# Nanobody design against Comamonadaceae flagellar FliJ

The target is the flagellar protein FliJ from Comamonadaceae: MNTTSTKAPAPTRDVDVRGFVYALEPVRQRQQWRMDKLMASLARAQQALAETQARMNEVQAMHDEQASKAGQALVQRMDPGAHRAALGFLTHLRDQWRALDAKRKEQLADRDQLRKDCMALQLRLDGMTQHKEDALTQYADEVRQRNSNEQDRDWLARSAGARGRNVGPSQ

The starting nanobody, numbered sequentially along its chain: DVQLQESGGGLVQAGGSLRLSCAASGSLSSFDSVGWWRQAPGKEREFVARITRGGSTDLADSVKGRFTISIDSAENTLALQMNRLKPEDTAVYYCFAFRGDLYWGQGTQVTVSS

In silico complex, binder last:
Amino acid sequence: MNTTSTKAPAPTRDVDVRGFVYALEPVRQRQQWRMDKLMASLARAQQALAETQARMNEVQAMHDEQASKAGQALVQRMDPGAHRAALGFLTHLRDQWRALDAKRKEQLADRDQLRKDCMALQLRLDGMTQHKEDALTQYADEVRQRNSNEQDRDWLARSAGARGRNVGPSQ
Amino acid sequence: DVQLQESGGGLVQAGGSLRLSCAASGSLSSFDSVGWWRQAPGKEREFVARITRGGSTDLADSVKGRFTISIDSAENTLALQMNRLKPEDTAVYYCFAFRGDLYWGQGTQVTVSS
């Protein structure tokens, strides 16, 4: 892709940048690979959190259903022993929910740390991308200067009448 | 919150082609990277392709030369053209967008029969 700042109506001003080699490309690619690994870890952490939340929702739904049944049984004057057992089960479900909530909080902390790690690495990658773009711009300027110099030398050689013989083949 | 919606999945014979699309509720150009991951049954989610801010593209080695990733700026959609599909490409394909947080679509199933 060419630069966005060009205004010239001259012949296609695109310079040949196929010779550009970014000196830090191996480092940049290694950091991108590290980013892929972090993003995979973040995706796993997001999935684990979603699974824990889904389980908490299931436990909450069971609790709400049993609480409704226990309330109806009390209004209908059902056996006190059965009512006590129903309340015990509700306590069990609440304890399960609390254990899952503790796990959810731990998973959130892990996810948040991975998010911070991804953000920090992305900032470094942005800097390397900018550095690469700057280097490409500098390379393109050097190519333009080289082409201009060659044009001037060709003009001087023609103007001098090319008195001498060529000193050797060019490749 | 950014919402992503995939489409274009389905069943295709080995050697066939599919084109996946991803619509985003926010401008795709606002993200540091956008792209595709996939998850085969019993496997972890794996990277497929991305476009980074500035237009650079990366593809996983397993799909280079067969898949092409692109953005349609006018439609604000991300596309994955999948050619010469193999049975091992069978997976749920997820669109992603990253900008501080990592956002996912719901996934679209791609099944390649032998």
């Amino acid at each position: 892709m060419n630069t966005t700042s060009t205004k010239a109506p001259a012949p296609t001003r695109d310079v040949d940048v196929r010779g550009f080699v970014y000196a830090l490309e191996p480092v940049r690619q290694r950091q991108q690979w590290r980013m892929d690994k972090l993003m995979a870890s973040l995706a796993r952490a997001q999935q684990a959190l979603a699974e824990t939340q889904a389980r908490m929702n299931e436990v909450q739904a069971m609790h709400d259903e049993q609480a409704s049944k226990a309330g109806q049984a009390l209004v209908q004057r059902m056996d006190p022993g059965a009512h006590r057992a129903a309340l015990g089960f509700l306590t069990h479900l609440r304890d399960q929910w609390r254990a899952l909530d503790a796990k959810r909080k731990e998973q959130l902390a892990d996810r948040d740390q991975l998010r911070k790690d991804c953000m920090a690495l992305q900032l470094r990658l942005d800097g390397m991308t900018q550095h690469k773009e700057d280097a490409l711009t500098q390379y393109a300027d050097e190519v333009r200067q080289r082409n201009s110099n060659e044009q001037d030398r060709d003009w001087l050689a023609r103007s001098a009448g090319a008195r001498g013989r060529n000193v050797g083949p060019s490749q | 919150d950014v919402q992503l919606q995939e489409s274009g999945g389905g069943l295709v014979q080995a050697g066939g082609s599919l084109r996946l699309s991803c619509a985003a509720s926010g401008s795709l150009s606002s993200f540091d990277s956008v792209g595709w991951w996939r998850q085969a049954p019993g496997k972890e989610r794996e990277f497929v392709a991305r476009i980074t801010r500035g237009g650079s593209t990366d593809l996983a080695d397993s799909v280079k030369g067969r898949f092409t990733i692109s953005i349609d700026s006018a439609e604000n959609t991300l596309a994955l053209q999948m050619n010469r599909l193999k049975p091992e490409d069978t997976a749920v394909y997820y669109c992603f967008a990253f900008r501080g947080d990592l956002y996912w679509g719901q996934g679209t199933q791609v099944t390649v029969s032998s």

All structures and binding outcomes here are computed predictions, not measurements.

## Round 1: D32->N/D58->Y

Predicted affinity is essentially unchanged, so the starting design remains the running best. In CDR1, binder D32 sits against target Q122, near the like-charged D126. Asparagine removes that charge but keeps no steady contact. In CDR2, Y58 turns a glancing contact with target Q32 into real packing and hydrogen bonds to target T129. The pose shifts, and binder R50 trades its salt bridge with target D36 for hydrogen bonds to target Q32 and Q122, so gains and losses may cancel.

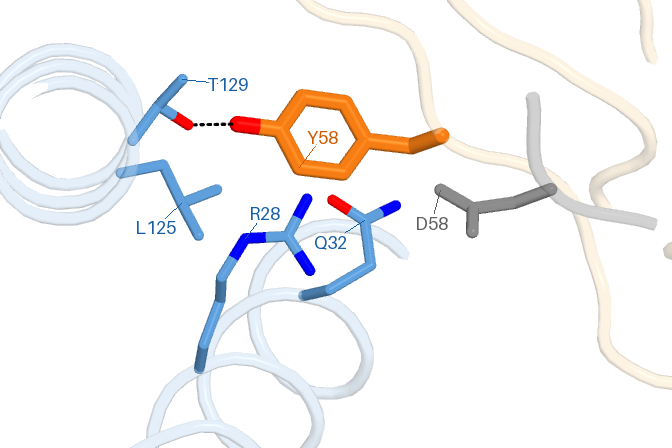
Binder D58->Y near target R28, Q32, L125 and T129, with the old side chain gray, the new one orange and target residues blue. Each close-up shows one of several predicted models, with close polar atoms joined by dashes; some don't hold up in repeat predictions, and the text doesn't count them.

## Round 2: R50->Y/D58->V

This variant is expected to be a weaker binder and is dropped. R50, in CDR2, lies against target Q32 and pairs with D36, a charge interaction tyrosine cannot reproduce. Valine also removes the charge at binder position 58. The variant has no reliable docked arrangement, so blaming the lost arginine is only an inference.

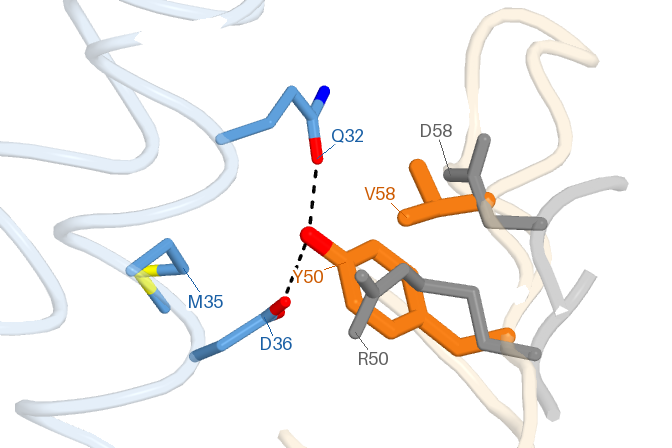
Binder R50->Y/D58->V near target Q32, M35 and D36.

## Round 3: R50->Y/F98->I

Predicted affinity falls sharply, and no credible pose emerges. Besides losing R50, the binder gives up the CDR3 ring that rests on target M35, C118 and Q122. Smaller, branched isoleucine may cover that patch poorly, which could explain the steeper fall than in round 2.

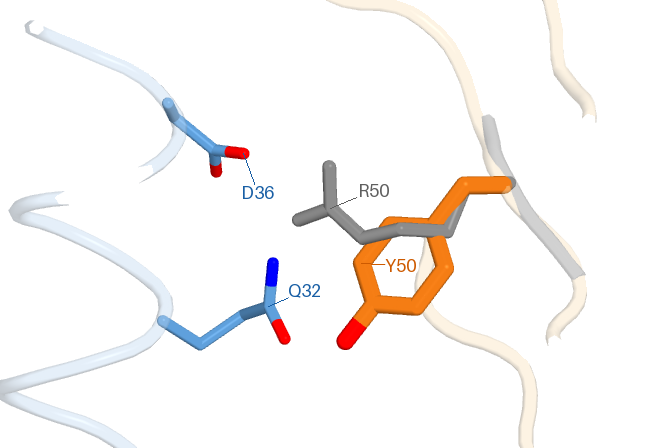
Binder R50->Y, overlaid on the earlier pose, beside target Q32 and D36.

## Round 4: D32->Y/D101->W

The pair is predicted to be tolerated, without displacing the running best. Binder Y32 spreads across target M119, Q122 and D126, where aspartate offered little surface and an unfavorable charge. In CDR3, W101 leans against target R115 but forfeits the salt bridge D101 made with it. The pose shifts, bringing binder F98 onto target M119. Better packing may offset the lost charge pair.

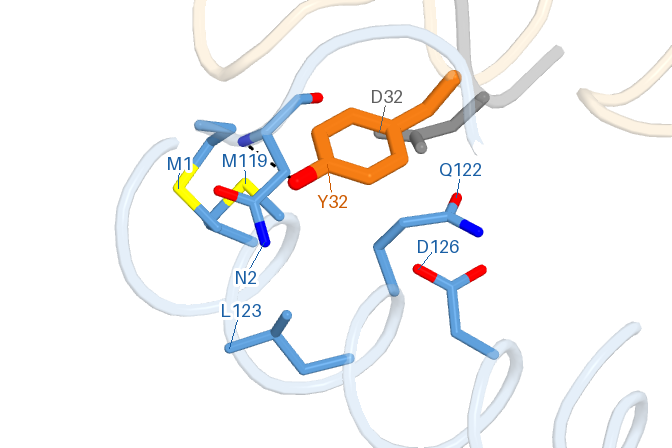
Binder D32->Y among target M1, N2, M119, Q122, L123 and D126.

## Round 5: D32->Y/L102->Y

These swaps are predicted to be severely damaging, and the binder cannot be placed with confidence. Since Y32 was tolerated in round 4, suspicion falls on position 102 in CDR3. The leucine there nestles against target L42 while its backbone hydrogen bonds to Q46, and a bulky, flat ring might disturb both.

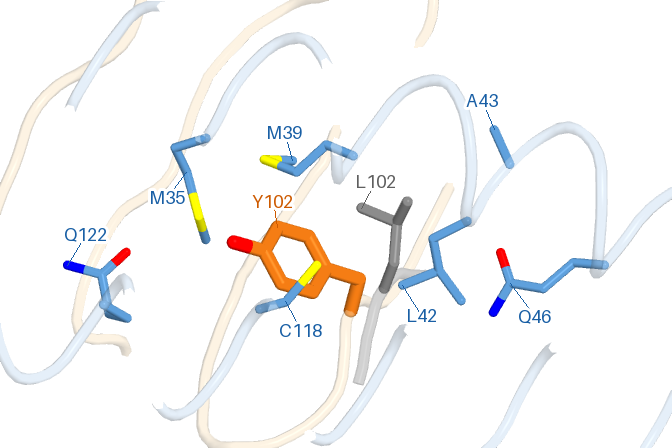
Binder L102->Y near target M35, M39, L42, A43, Q46, C118 and Q122.

## Round 6: R50->I/L102->A

Predicted affinity is lower, so the starting design stays. Binder I50 cannot pair with target D36, and A102 has little side chain to offer target L42. With no dependable pose, either loss could be responsible.

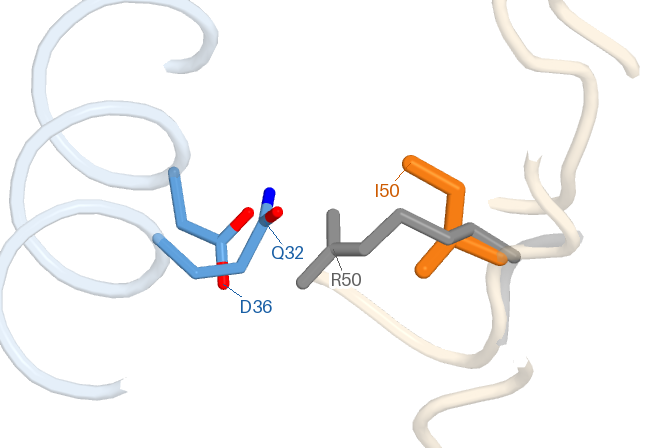
Binder R50->I, overlaid on the earlier pose, beside target Q32 and D36.

## Round 7: D32->F/T52->M

This combination is predicted to be advantageous and becomes the running best. Binder F32 keeps the contact with target Q122, adds M119 and removes the negative charge near D126. An aromatic ring against methionine is a natural fit. In CDR2, M52 only brushes target Q32, as threonine did, while framework W37 gains contact with target D36. The contacts point toward F32, though neither swap is tested alone.

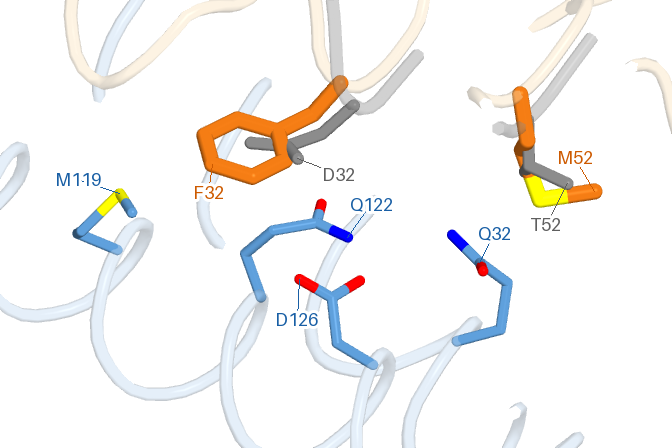
Binder D32->F/T52->M with target Q32, M119, Q122 and D126.

## Round 8: D58->W/F98->Y

Predicted affinity holds level, and neither swap is kept. Binder W58 lies against target Q29 and Q32 and hydrogen bonds to D36, far more than aspartate managed. Y98 preserves the ring's contacts with target M35, M39, C118 and Q122 and adds a hydrogen bond to the M119 backbone. The contacts do not explain why this richer interface brings no gain.

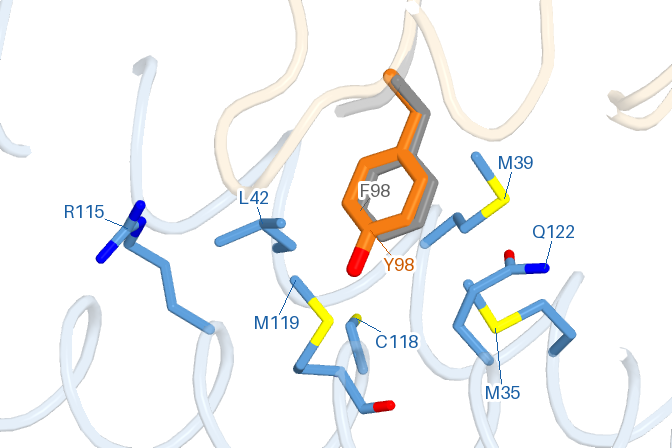
Binder F98->Y among target M35, M39, L42, R115, C118, M119 and Q122.

## Round 9: R50->H/D101->W

The result is expected to be a much weaker binder, and its placement is uncertain. The swaps remove the binder's salt bridges to target D36 and R115 together. W101 was tolerated in round 4, which implicates the short, mostly neutral histidine or the combined loss.

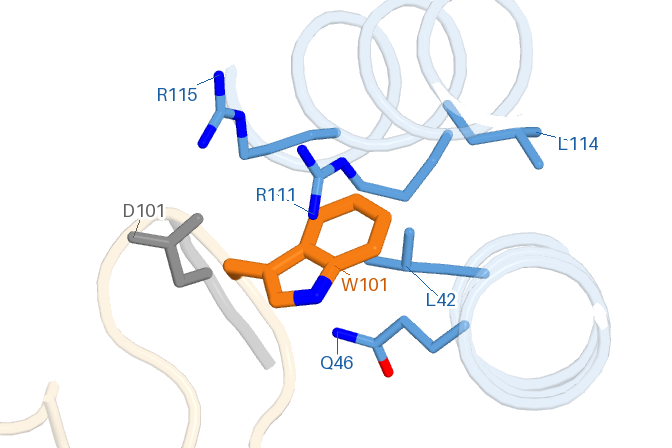
Binder D101->W, overlaid on the earlier pose, near target L42, Q46, R111, L114 and R115.

## Round 10: F32->D/G100->L

The change is predicted to be tolerated but no better, so the round 7 design stands. Binder D32 loses target M119 and restores the like charge near D126. Meanwhile L100, in CDR3, settles onto M119, which glycine only grazed. In the shifted pose, binder D101 hydrogen bonds to target Q46 and F98 leaves target M39. Covering M119 from another loop may compensate for the missing phenylalanine.

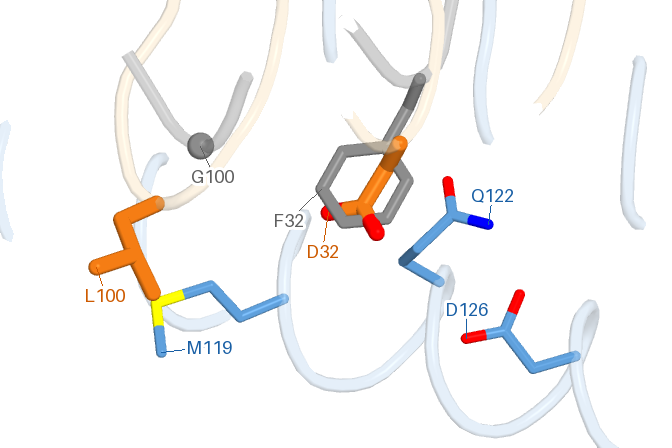
Binder F32->D/G100->L beside target M119, Q122 and D126.

## Round 11: F32->W/R50->S

Predicted affinity falls a long way, with no trustworthy pose. Binder S50 is short and uncharged, a poor partner for target D36. W32 may also be too large for the spot by target M119 and Q122, but losing R50 is the recurring suspect.

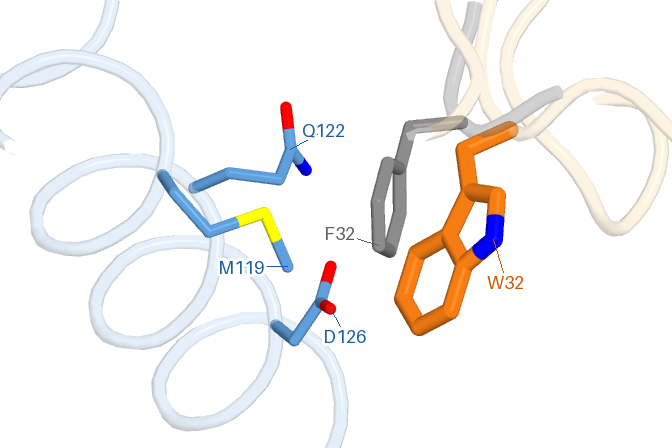
Binder F32->W, overlaid on the earlier pose, beside target M119, Q122 and D126.

## Round 12: R50->K/L102->S

This pair is predicted to be highly damaging and yields no convincing complex. Lysine keeps the binder's positive charge for target D36 but lacks arginine's broad hydrogen-bonding head. Serine strips away the hydrophobic side chain that met target M39 and L42. Keeping the charge does not rescue this combination.

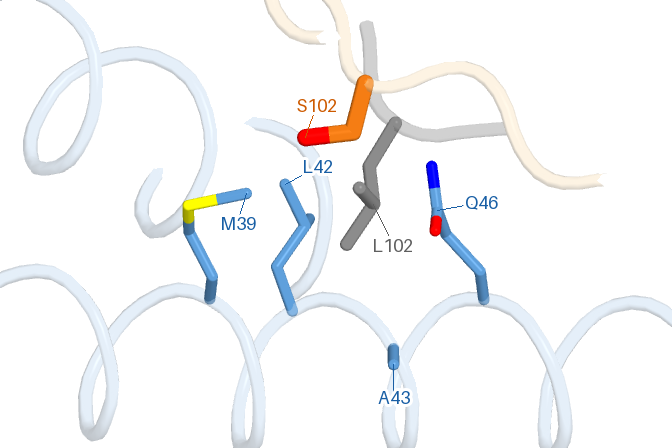
Binder L102->S near target M39, L42, A43 and Q46.

## Round 13: R50->K/L102->N

Predicted affinity is far lower, and the pose is unresolved. Asparagine is closer to leucine in size, but its polar amide is a poor match for target M39 and L42. Because K50 accompanies both this swap and S102, the blame cannot be divided.

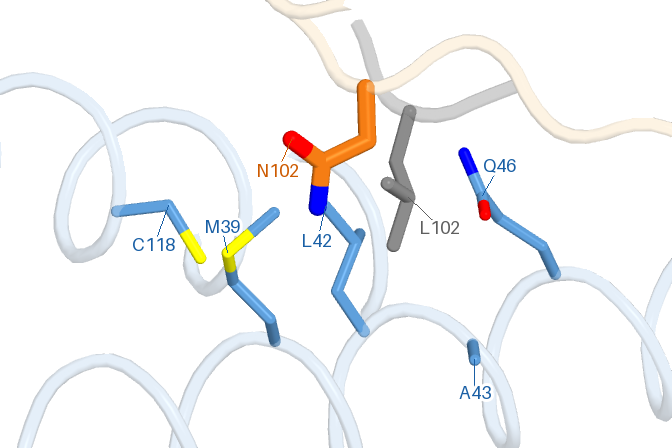
Binder L102->N near target M39, L42, A43, Q46 and C118.

## Round 14: F32->G/D58->N

A much weaker binder is expected, so the round 7 design remains. Glycine removes the ring lying on target M119 and Q122 and may loosen CDR1. The change at binder 58, on the fringe of target Q32, looks milder. No pose is firm enough to check this, and since aspartate and asparagine are tolerated at binder 32 in other pairs, losing the ring is unlikely to be the whole story.

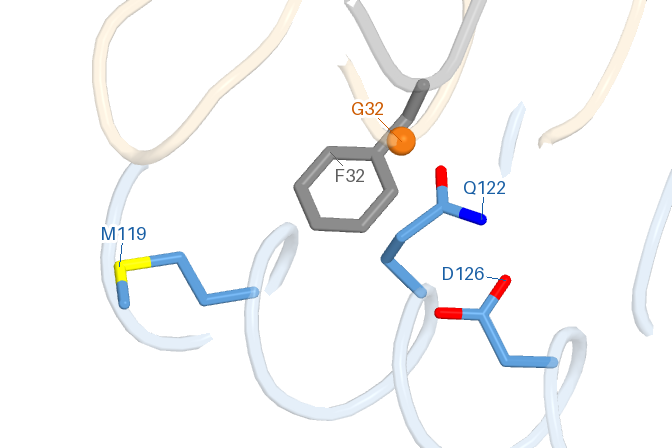
Binder F32->G beside target M119, Q122 and D126.

## Round 15: S33->Q/D58->W

Predicted affinity rises, making this the running best. In CDR1, S33 had no steady partner, whereas the longer Q33 hydrogen bonds to target Q122. Binder W58 again covers target Q29 and Q32. As the pose shifts, binder R50 gains hydrogen bonds to target Q32 and contact with M35, while F98 leaves target M35 and Q122. W58 brought no gain alongside Y98 in round 8, so the benefit may depend on Q33 or the adjusted pose.

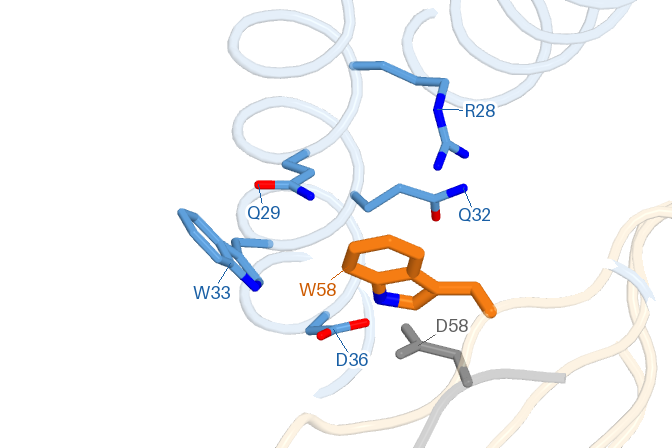
Binder D58->W near target R28, Q29, Q32, W33 and D36.

## Round 16: W58->L/F98->Y

Predicted affinity is higher, and both swaps are kept. Binder L58 rests against target D36, leaving the tryptophan's Q29 and Q32 contacts behind. F98 had been touching target M39, L42, C118 and M119. Y98 spans M35, M39, C118 and Q122, and hydrogen bonds to the M119 backbone.

The pose moves again: binder Q33 exchanges its hydrogen bond to target Q122 for packing on M39, and binder W37 and L102 gain target A43 and M39, respectively. Y98 made the same hydrogen bond in round 8 without a net gain, so its value probably depends on its surroundings.

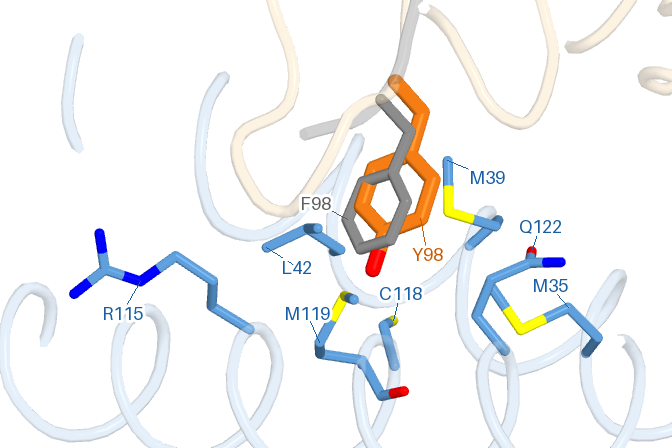
Binder F98->Y among target M35, M39, L42, R115, C118, M119 and Q122.

## What this target wants

The best design overall comes from round 16 and carries D32->F/S33->Q/T52->M/D58->L/F98->Y: DVQLQESGGGLVQAGGSLRLSCAASGSLSSFFQVGWWRQAPGKEREFVARIMRGGSTLLADSVKGRFTISIDSAENTLALQMNRLKPEDTAVYYCFAYRGDLYWGQGTQVTVSS

It is expected to be a much stronger binder than the start, although its modelled interface is only moderately confident.

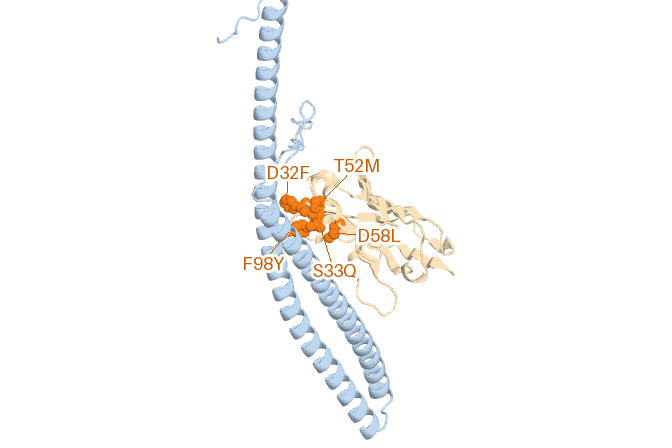
The final complex, with the target pale blue, the binder pale orange and side chains that differ from the start as orange spheres.

The predictions favor covering the methionine-rich face of the target's helices with aromatic and hydrophobic side chains. Binder F32 covers target M119, Q122 and D126, and Y98 lies across M35, M39 and C118 while bonding to the M119 backbone. Binder L102 meets target M39, L42, A43 and Q46, with framework W37 and W104 joining in around A43. Binder Q33, M52 and L58 add packing at target M39, Q32 and D36, respectively, though their individual worth is unproven.

Complementary charges accompany this packing: binder R50 with target D36, binder E44 with target R44, and binder D101 with target R115. The last appears negotiable, while E44 is never varied.

Above all, the predictions favor keeping R50 and L102. Every variant replacing either loses predicted affinity, though always with a second swap present. They also argue for caution with isoleucine at 98 and with glycine or tryptophan at 32. Added contacts alone do not guarantee a predicted gain, so judge each swap together with its partners and the resulting pose.